The binder covers a surface of a phage protein from Gammaproteobacteria where helices and their neighbouring loops present a mix of nonpolar and polar side chains. The binder is a nanobody, with three variable loops (CDR1 to CDR3) on a framework.

Target sequence: MTDQQDDFMTEETLIETVKNQIEDGSPVAVKETLMRLVMTGNPREDAIEMMACALAVEVFDVMKNGAEFNQKRYKENLESLPDMSFMGDE

Starting nanobody: EVQLVESGGGLVQPGGSLRLSCAASDYISNLLLVGWYRQAPGKGREFVAAIFNDGGTEYADSVKGRFTISRDNSKNTVYLQMNSLRAEDTAVYYCAALQTNSYPEVYWGQGTQVTVSS

Numbering is sequential along each chain and follows no antibody scheme. All structures and binding outcomes here are computed predictions, not observations.

## Step 1: Position 102

Problem: Can the S102M variant out-bind the starting design?

Solution: No, a tie is predicted. Ser102 in CDR3 hydrogen-bonds to target Asp24, whereas methionine only grazes Asp24, Ser26 and Pro27. Binder Asp54 gains a hydrogen bond to target Thr10, perhaps offsetting the loss. The starting sequence remains the working design, the baseline that only an improvement replaces.

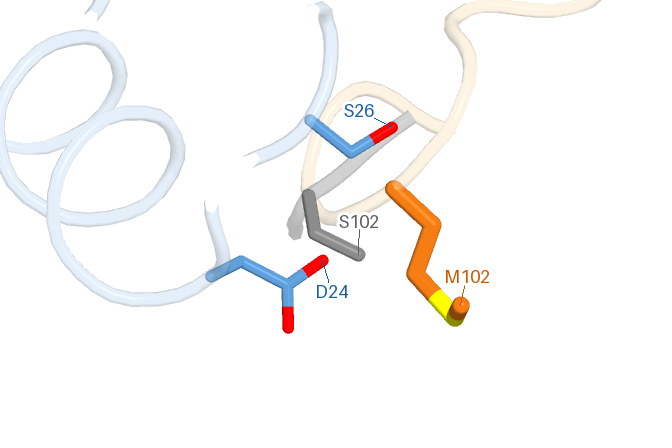
S102M is shown with the old side chain gray, the new one orange, and target Asp24 and Ser26 blue. Only one of the repeated predictions is pictured each time, with dashes for its possible hydrogen bonds; only those that persist from model to model count as bonds in the text.

## Step 2: Position 33

Problem: Does L33F hurt binding to the target?

Solution: No, it is predicted to help. Leu33 in CDR1 hardly reaches target Val59 and Met63, while phenylalanine rests against both and against Val62. The larger ring probably fills space over this nonpolar stretch of helix. L33F joins the working design.

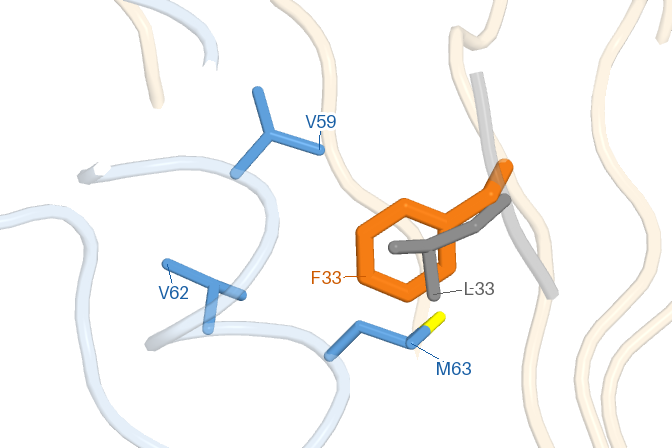
L33F is shown with target Val59, Val62 and Met63.

## Step 3: Position 104

Problem: Does P104D favour binding or disfavour it?

Solution: It strongly disfavours predicted binding. Pro104 in CDR3 lies against target Pro27 and Phe69, and its backbone hydrogen-bonds to Gln71. The aspartate variant cannot be placed reliably on the target, plausibly because a charge suits those nonpolar rings poorly. Proline stays.

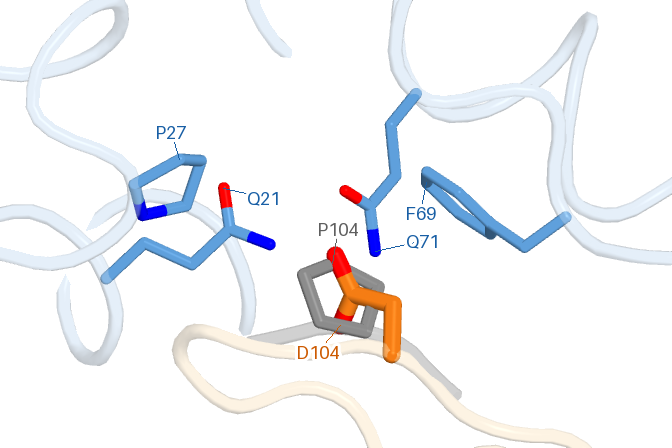
P104D is shown with target Gln21, Pro27, Phe69 and Gln71.

## Step 4: Position 33

Problem: Is F33K tolerated without loss of affinity?

Solution: No, predicted affinity falls sharply. Binder Phe33 covers target Val59, Val62 and Met63, and with lysine no dependable binding arrangement emerges. Burying a charge on that patch is probably costly. Phenylalanine stays.

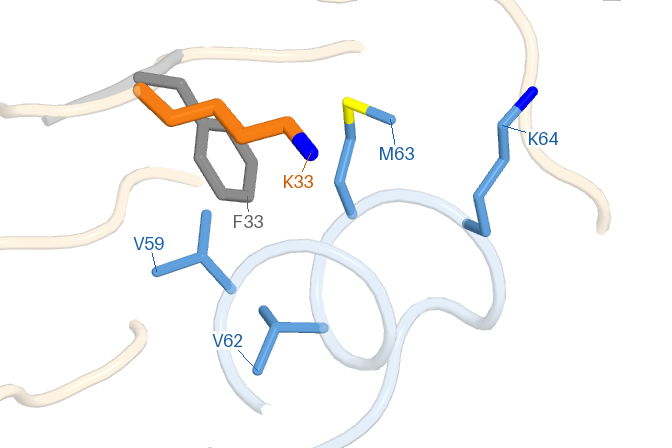
F33K is laid onto the earlier design's pose beside target Val59, Val62, Met63 and Lys64.

## Step 5: Positions 102 and 106

Problem: Can S102T+V106A out-bind the working design?

Solution: No, it is predicted to fall far short. In CDR3, Ser102 only skims the target around Asp24, while Val106 leans on target Glu68. The variant's placement is uncertain, so contacts cannot show which change is responsible. Neither is kept.

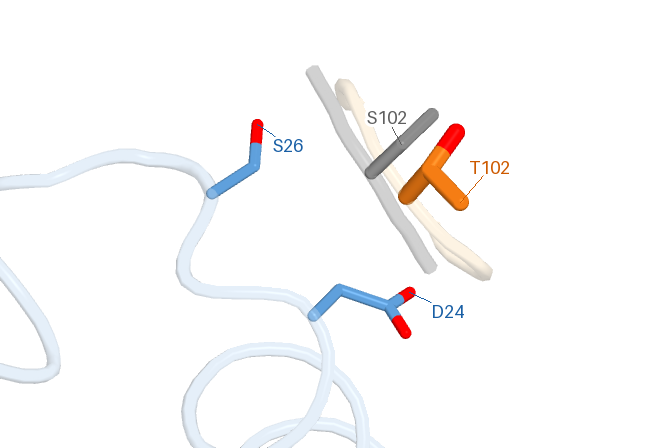
S102T is shown with target Asp24 and Ser26.

## Step 6: Position 33

Problem: Would F33V hurt binding?

Solution: Yes, modelled binding suffers badly, and no trustworthy complex emerges. Valine is nonpolar but probably too short to replace the binder's ring across target Val59, Val62 and Met63. The change is dropped.

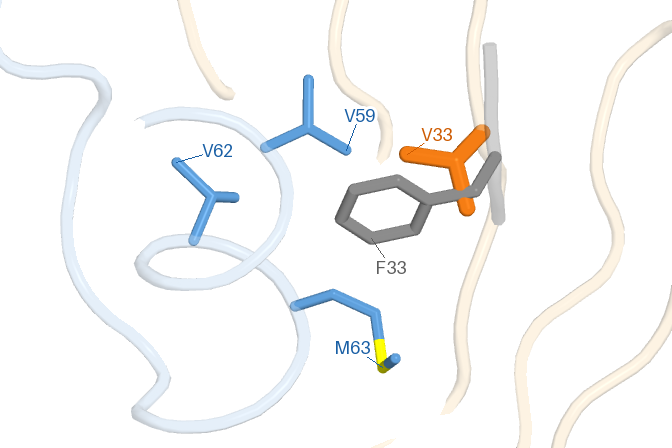
F33V is shown with target Val59, Val62 and Met63.

## Step 7: Position 52

Problem: Does F52A favour binding or disfavour it?

Solution: It greatly favours predicted binding. Phe52 in CDR2 contacts target Phe8, Met9 and Met63. Alanine keeps only Phe8, but binder Phe33 and Ala50 now also meet that target ring. Removing bulk seems to let it settle among several binder side chains. F52A is carried forward.

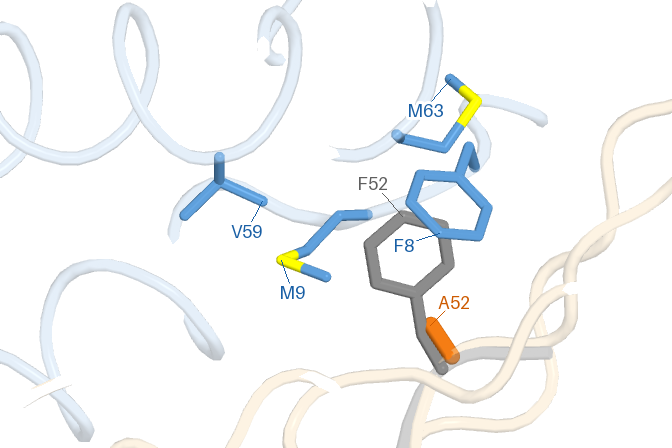
F52A is shown with target Phe8, Met9, Val59 and Met63.

## Step 8: Positions 33 and 104

Problem: Is F33M+P104S tolerated without loss of affinity?

Solution: No, a large loss is predicted. Binder Met33 holds target Phe8, Val62 and Met63 but gives up Met9 and Val59. Binder Ser104 retains the backbone bond to target Gln71 but loses Pro27 and Phe69. Two nonpolar patches thin out together, so neither change alone can be blamed. Both are dropped.

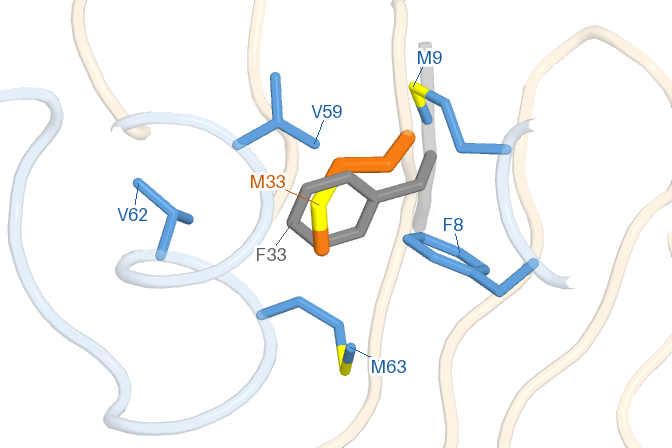
F33M is shown with target Phe8, Met9, Val59, Val62 and Met63.

## Step 9: Position 98

Problem: Can L98Q out-bind the working design?

Solution: No, its computed binding falls far short. Leu98 in CDR3 sits against target Val59 and Phe69, while glutamine meets Val62 instead. Binder Tyr37 also loses its hydrogen bond to the target's Val62 backbone. A polar amide probably suits this greasy site poorly. Leucine stays.

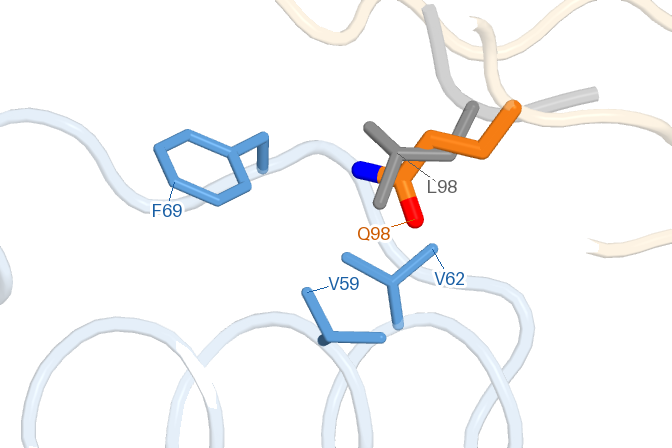
L98Q is shown with target Val59, Val62 and Phe69.

## Step 10: Positions 57 and 102

Problem: Does T57Y+S102P hurt binding?

Solution: No, the pair is predicted to help. At CDR2 position 57, both residues merely brush target Phe8, with tyrosine also grazing Asp7. In CDR3, Pro102 replaces serine's faint contacts with a backbone hydrogen bond to target Ser26, and binder Asn101 gains a bond to target Asp24. Proline may steady the loop, though this step cannot separate the changes. Both are kept.

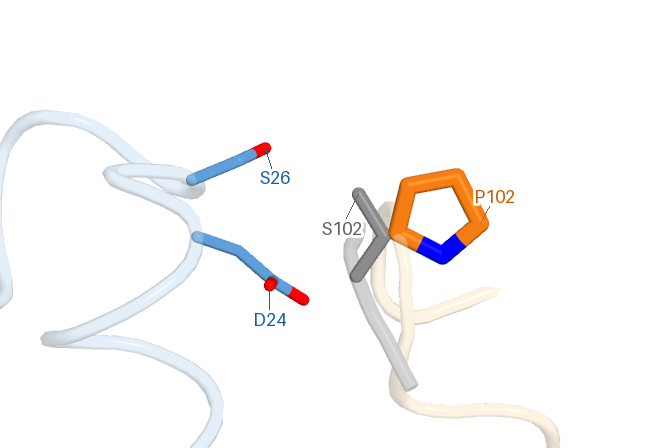
S102P is shown with target Asp24 and Ser26.

## Step 11: Position 33

Problem: Does F33S favour binding or disfavour it?

Solution: It disfavours binding in the prediction. Binder Phe33 spans target Phe8, Met9, Val59, Val62 and Met63, whereas serine reaches only Phe8. The small polar group presumably leaves most of the patch uncovered. Phenylalanine stays.

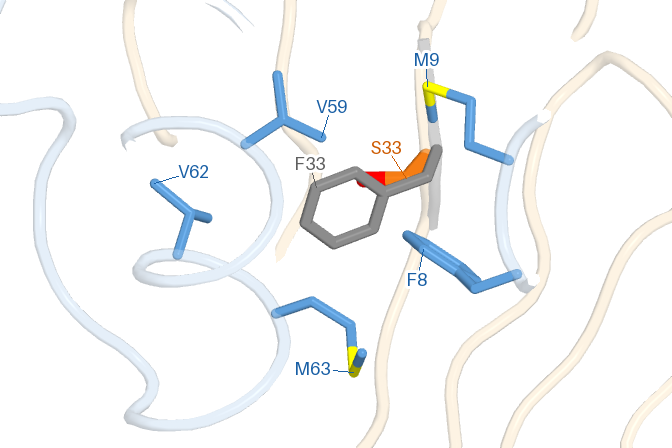
F33S is shown with target Phe8, Met9, Val59, Val62 and Met63.

## Step 12: Positions 100 and 103

Problem: Is T100I+Y103G tolerated without loss of affinity?

Solution: Yes, predicted affinity is about unchanged. In CDR3, Ile100 keeps threonine's contact with target Thr17 and adds Gln21 and Phe69. Binder Gly103 gives up tyrosine's packing against target Pro27 and Gln71. Gain and loss may cancel, and neither change is adopted.

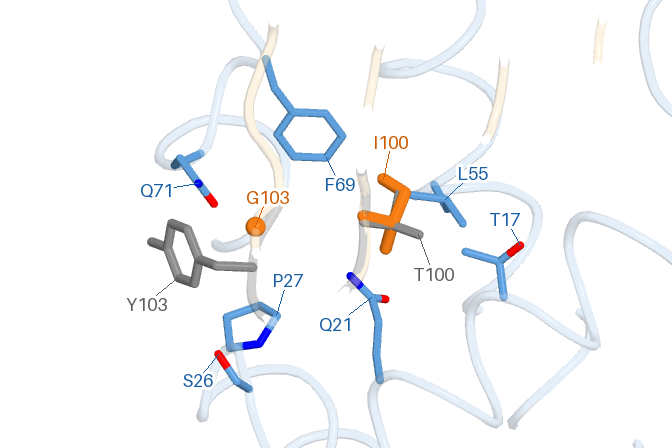
T100I+Y103G is shown with target residues including Thr17, Gln21, Pro27, Phe69 and Gln71.

## Step 13: Positions 104 and 106

Problem: Can P104A+V106T out-bind the working design?

Solution: No, it is expected to fall short. Binder Ala104 keeps target Phe69 and the bond to Gln71 but loses Pro27. Binder Thr106 keeps target Glu68 but loses Val62. Reduced nonpolar contact at either site could explain the decline. Both changes are dropped.

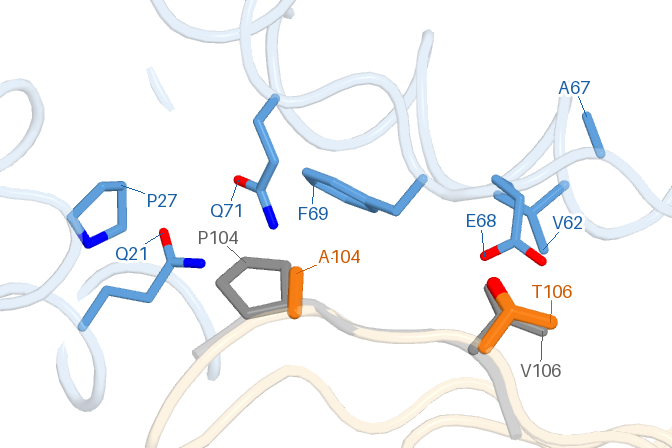
P104A+V106T is shown with target residues including Pro27, Val62, Glu68, Phe69 and Gln71.

## Step 14: Positions 50 and 104

Problem: Would A50Q+P104I hurt binding?

Solution: Yes, predicted binding suffers severely. Ala50 in CDR2 nestles against target Phe8 and Met63, and binder Pro104 against target Pro27 and Phe69. Either larger replacement might crowd its site, but without a reliable model of the complex this is conjecture. Neither is kept.

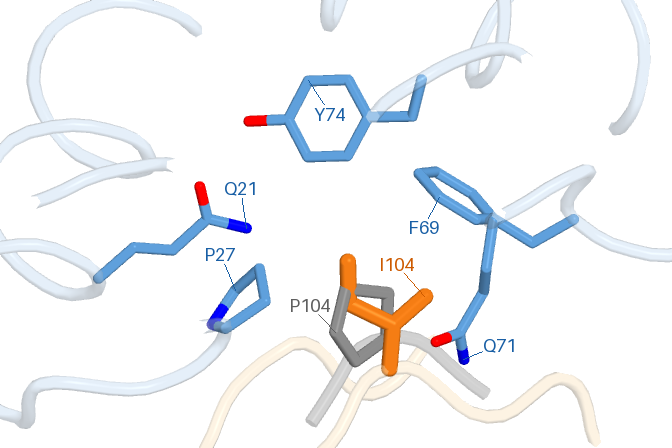
P104I is shown with target Gln21, Pro27, Phe69, Gln71 and Tyr74.

## Step 15: Position 104

Problem: Does P104G favour binding or disfavour it?

Solution: It disfavours modelled binding. Glycine preserves the backbone bond to target Gln71 but loses the packing against Pro27 and Phe69. This suggests that the binder's proline ring matters, through contact, rigidity or both. Proline stays.

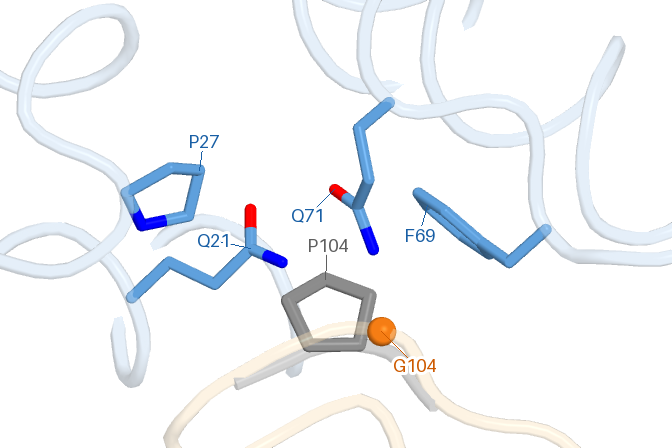
P104G is shown with target Gln21, Pro27, Phe69 and Gln71.

## Step 16: Position 33

Problem: Is F33W tolerated without loss of affinity?

Solution: No, computed affinity drops steeply. Tryptophan retains target Phe8, Met9, Val62 and Met63 but misses Val59. Binder Tyr37 loses its bond to the target's Val62 backbone, although binder Glu58 gains a salt bridge to target Lys64. The bigger ring probably distorts the fit, and it is not kept.

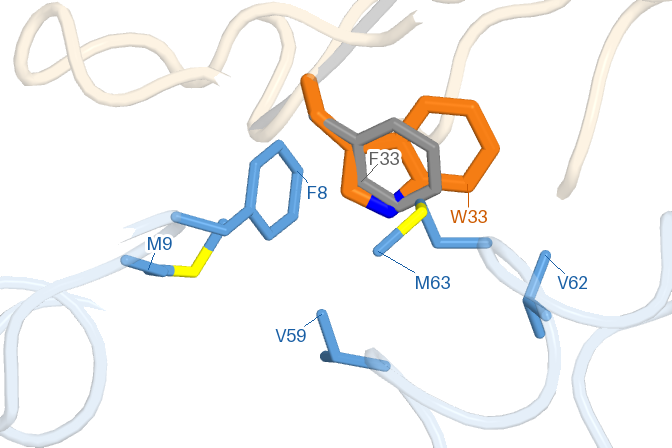
F33W is shown with target Phe8, Met9, Val59, Val62 and Met63.

## Step 17: Position 57

Problem: Can Y57T out-bind the working design?

Solution: No, it is predicted to tie. Tyrosine and threonine at this CDR2 position both make only glancing contact around target Phe8. Because this reversal leaves binder Pro102 in place, it points to S102P as the source of the gain in step 10. The working design keeps Tyr57.

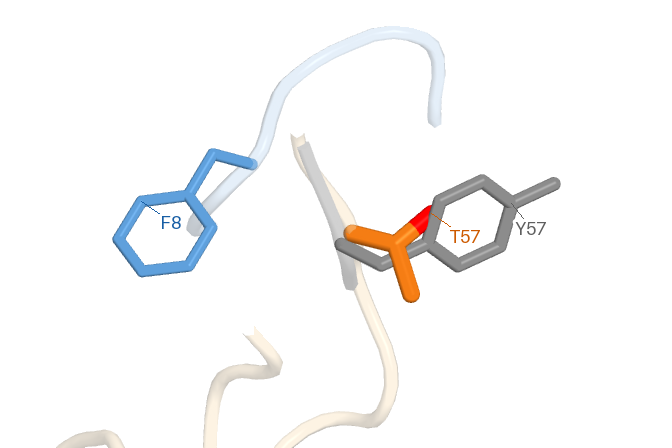
Y57T is shown with target Phe8.

## Step 18: Positions 100 and 103

Problem: Does T100L+Y103N hurt binding?

Solution: Yes, binding is predicted to suffer. Binder Leu100 trades target Thr17 for Leu55 and Phe69, while binder Asn103 loses tyrosine's hold on target Pro27 and Gln71. Binder Pro104 slips off target Pro27, as in step 12, but here also loses its backbone bond to Gln71, which may explain the poorer result. Neither change is kept.

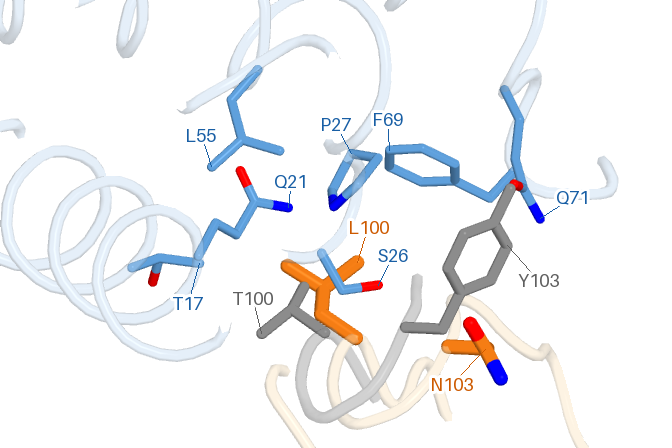
T100L+Y103N is shown with target residues including Thr17, Pro27, Leu55, Phe69 and Gln71.

## Step 19: Positions 103 and 104

Problem: Does Y103S+P104Y favour binding or disfavour it?

Solution: It disfavours predicted binding. Binder Tyr104 keeps target Pro27 and Phe69 and swaps the backbone bond to Gln71 for hydrogen bonds to Gln21 and the Ser26 backbone. Binder Ser103 makes no lasting contact where tyrosine meets target Pro27 and Gln71, and binder Thr100 and Pro102 lose their links to target Thr17 and Ser26, respectively. The losses may outweigh the gains. Both changes are dropped.

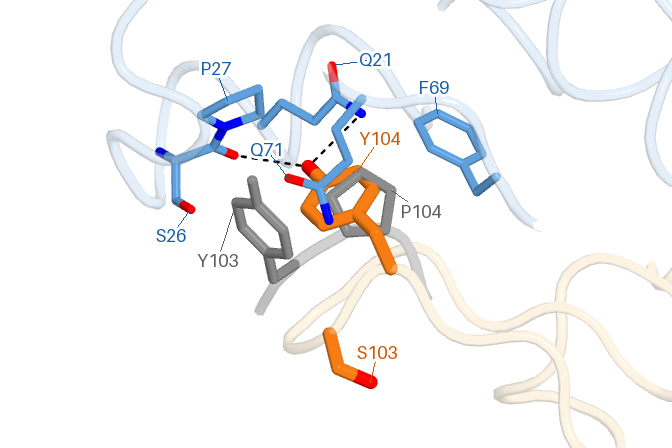
Y103S+P104Y is shown with target Gln21, Ser26, Pro27, Phe69 and Gln71.

## The resulting design

The best design overall is L33F+F52A+T57Y+S102P, from step 10. It is predicted to bind far better than the start, with a confidently modelled interface.

Final sequence: EVQLVESGGGLVQPGGSLRLSCAASDYISNLLFVGWYRQAPGKGREFVAAIANDGGYEYADSVKGRFTISRDNSKNTVYLQMNSLRAEDTAVYYCAALQTNPYPEVYWGQGTQVTVSS

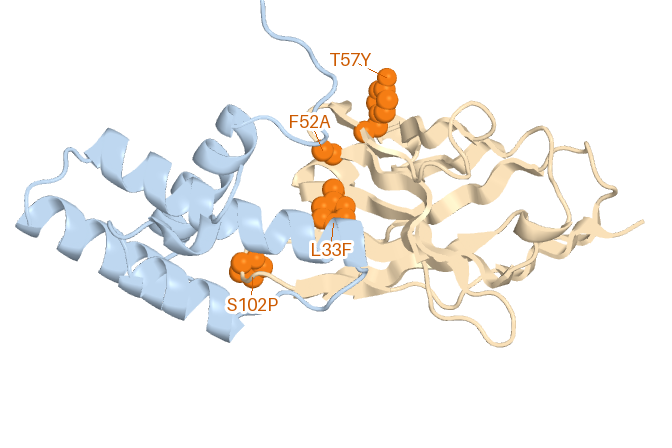
The whole final complex shows the target pale blue, the binder pale orange and the side chains that differ from the start as orange spheres.

## What this target wants

The predictions favour closely fitted nonpolar side chains on two patches. Over target Phe8, Met9, Val59, Val62 and Met63, phenylalanine is the best residue tried at binder position 33, and a small alanine at 52 appears to make room for target Phe8. Over target Pro27 and Phe69, they favour proline at binder position 104, with binder Leu98 bridging the patches.

Around this core, binder Pro102 appears to support a backbone bond to target Ser26. Framework Tyr37 and Arg45 and CDR2 Asp54 also hydrogen-bond to the target's backbone, though no step tests them. Binder position 57 accepts threonine or tyrosine.

The predictions argue against charged, smaller or oversized residues at binder position 33, a return to phenylalanine at 52, a polar amide at 98, and replacing proline at 104.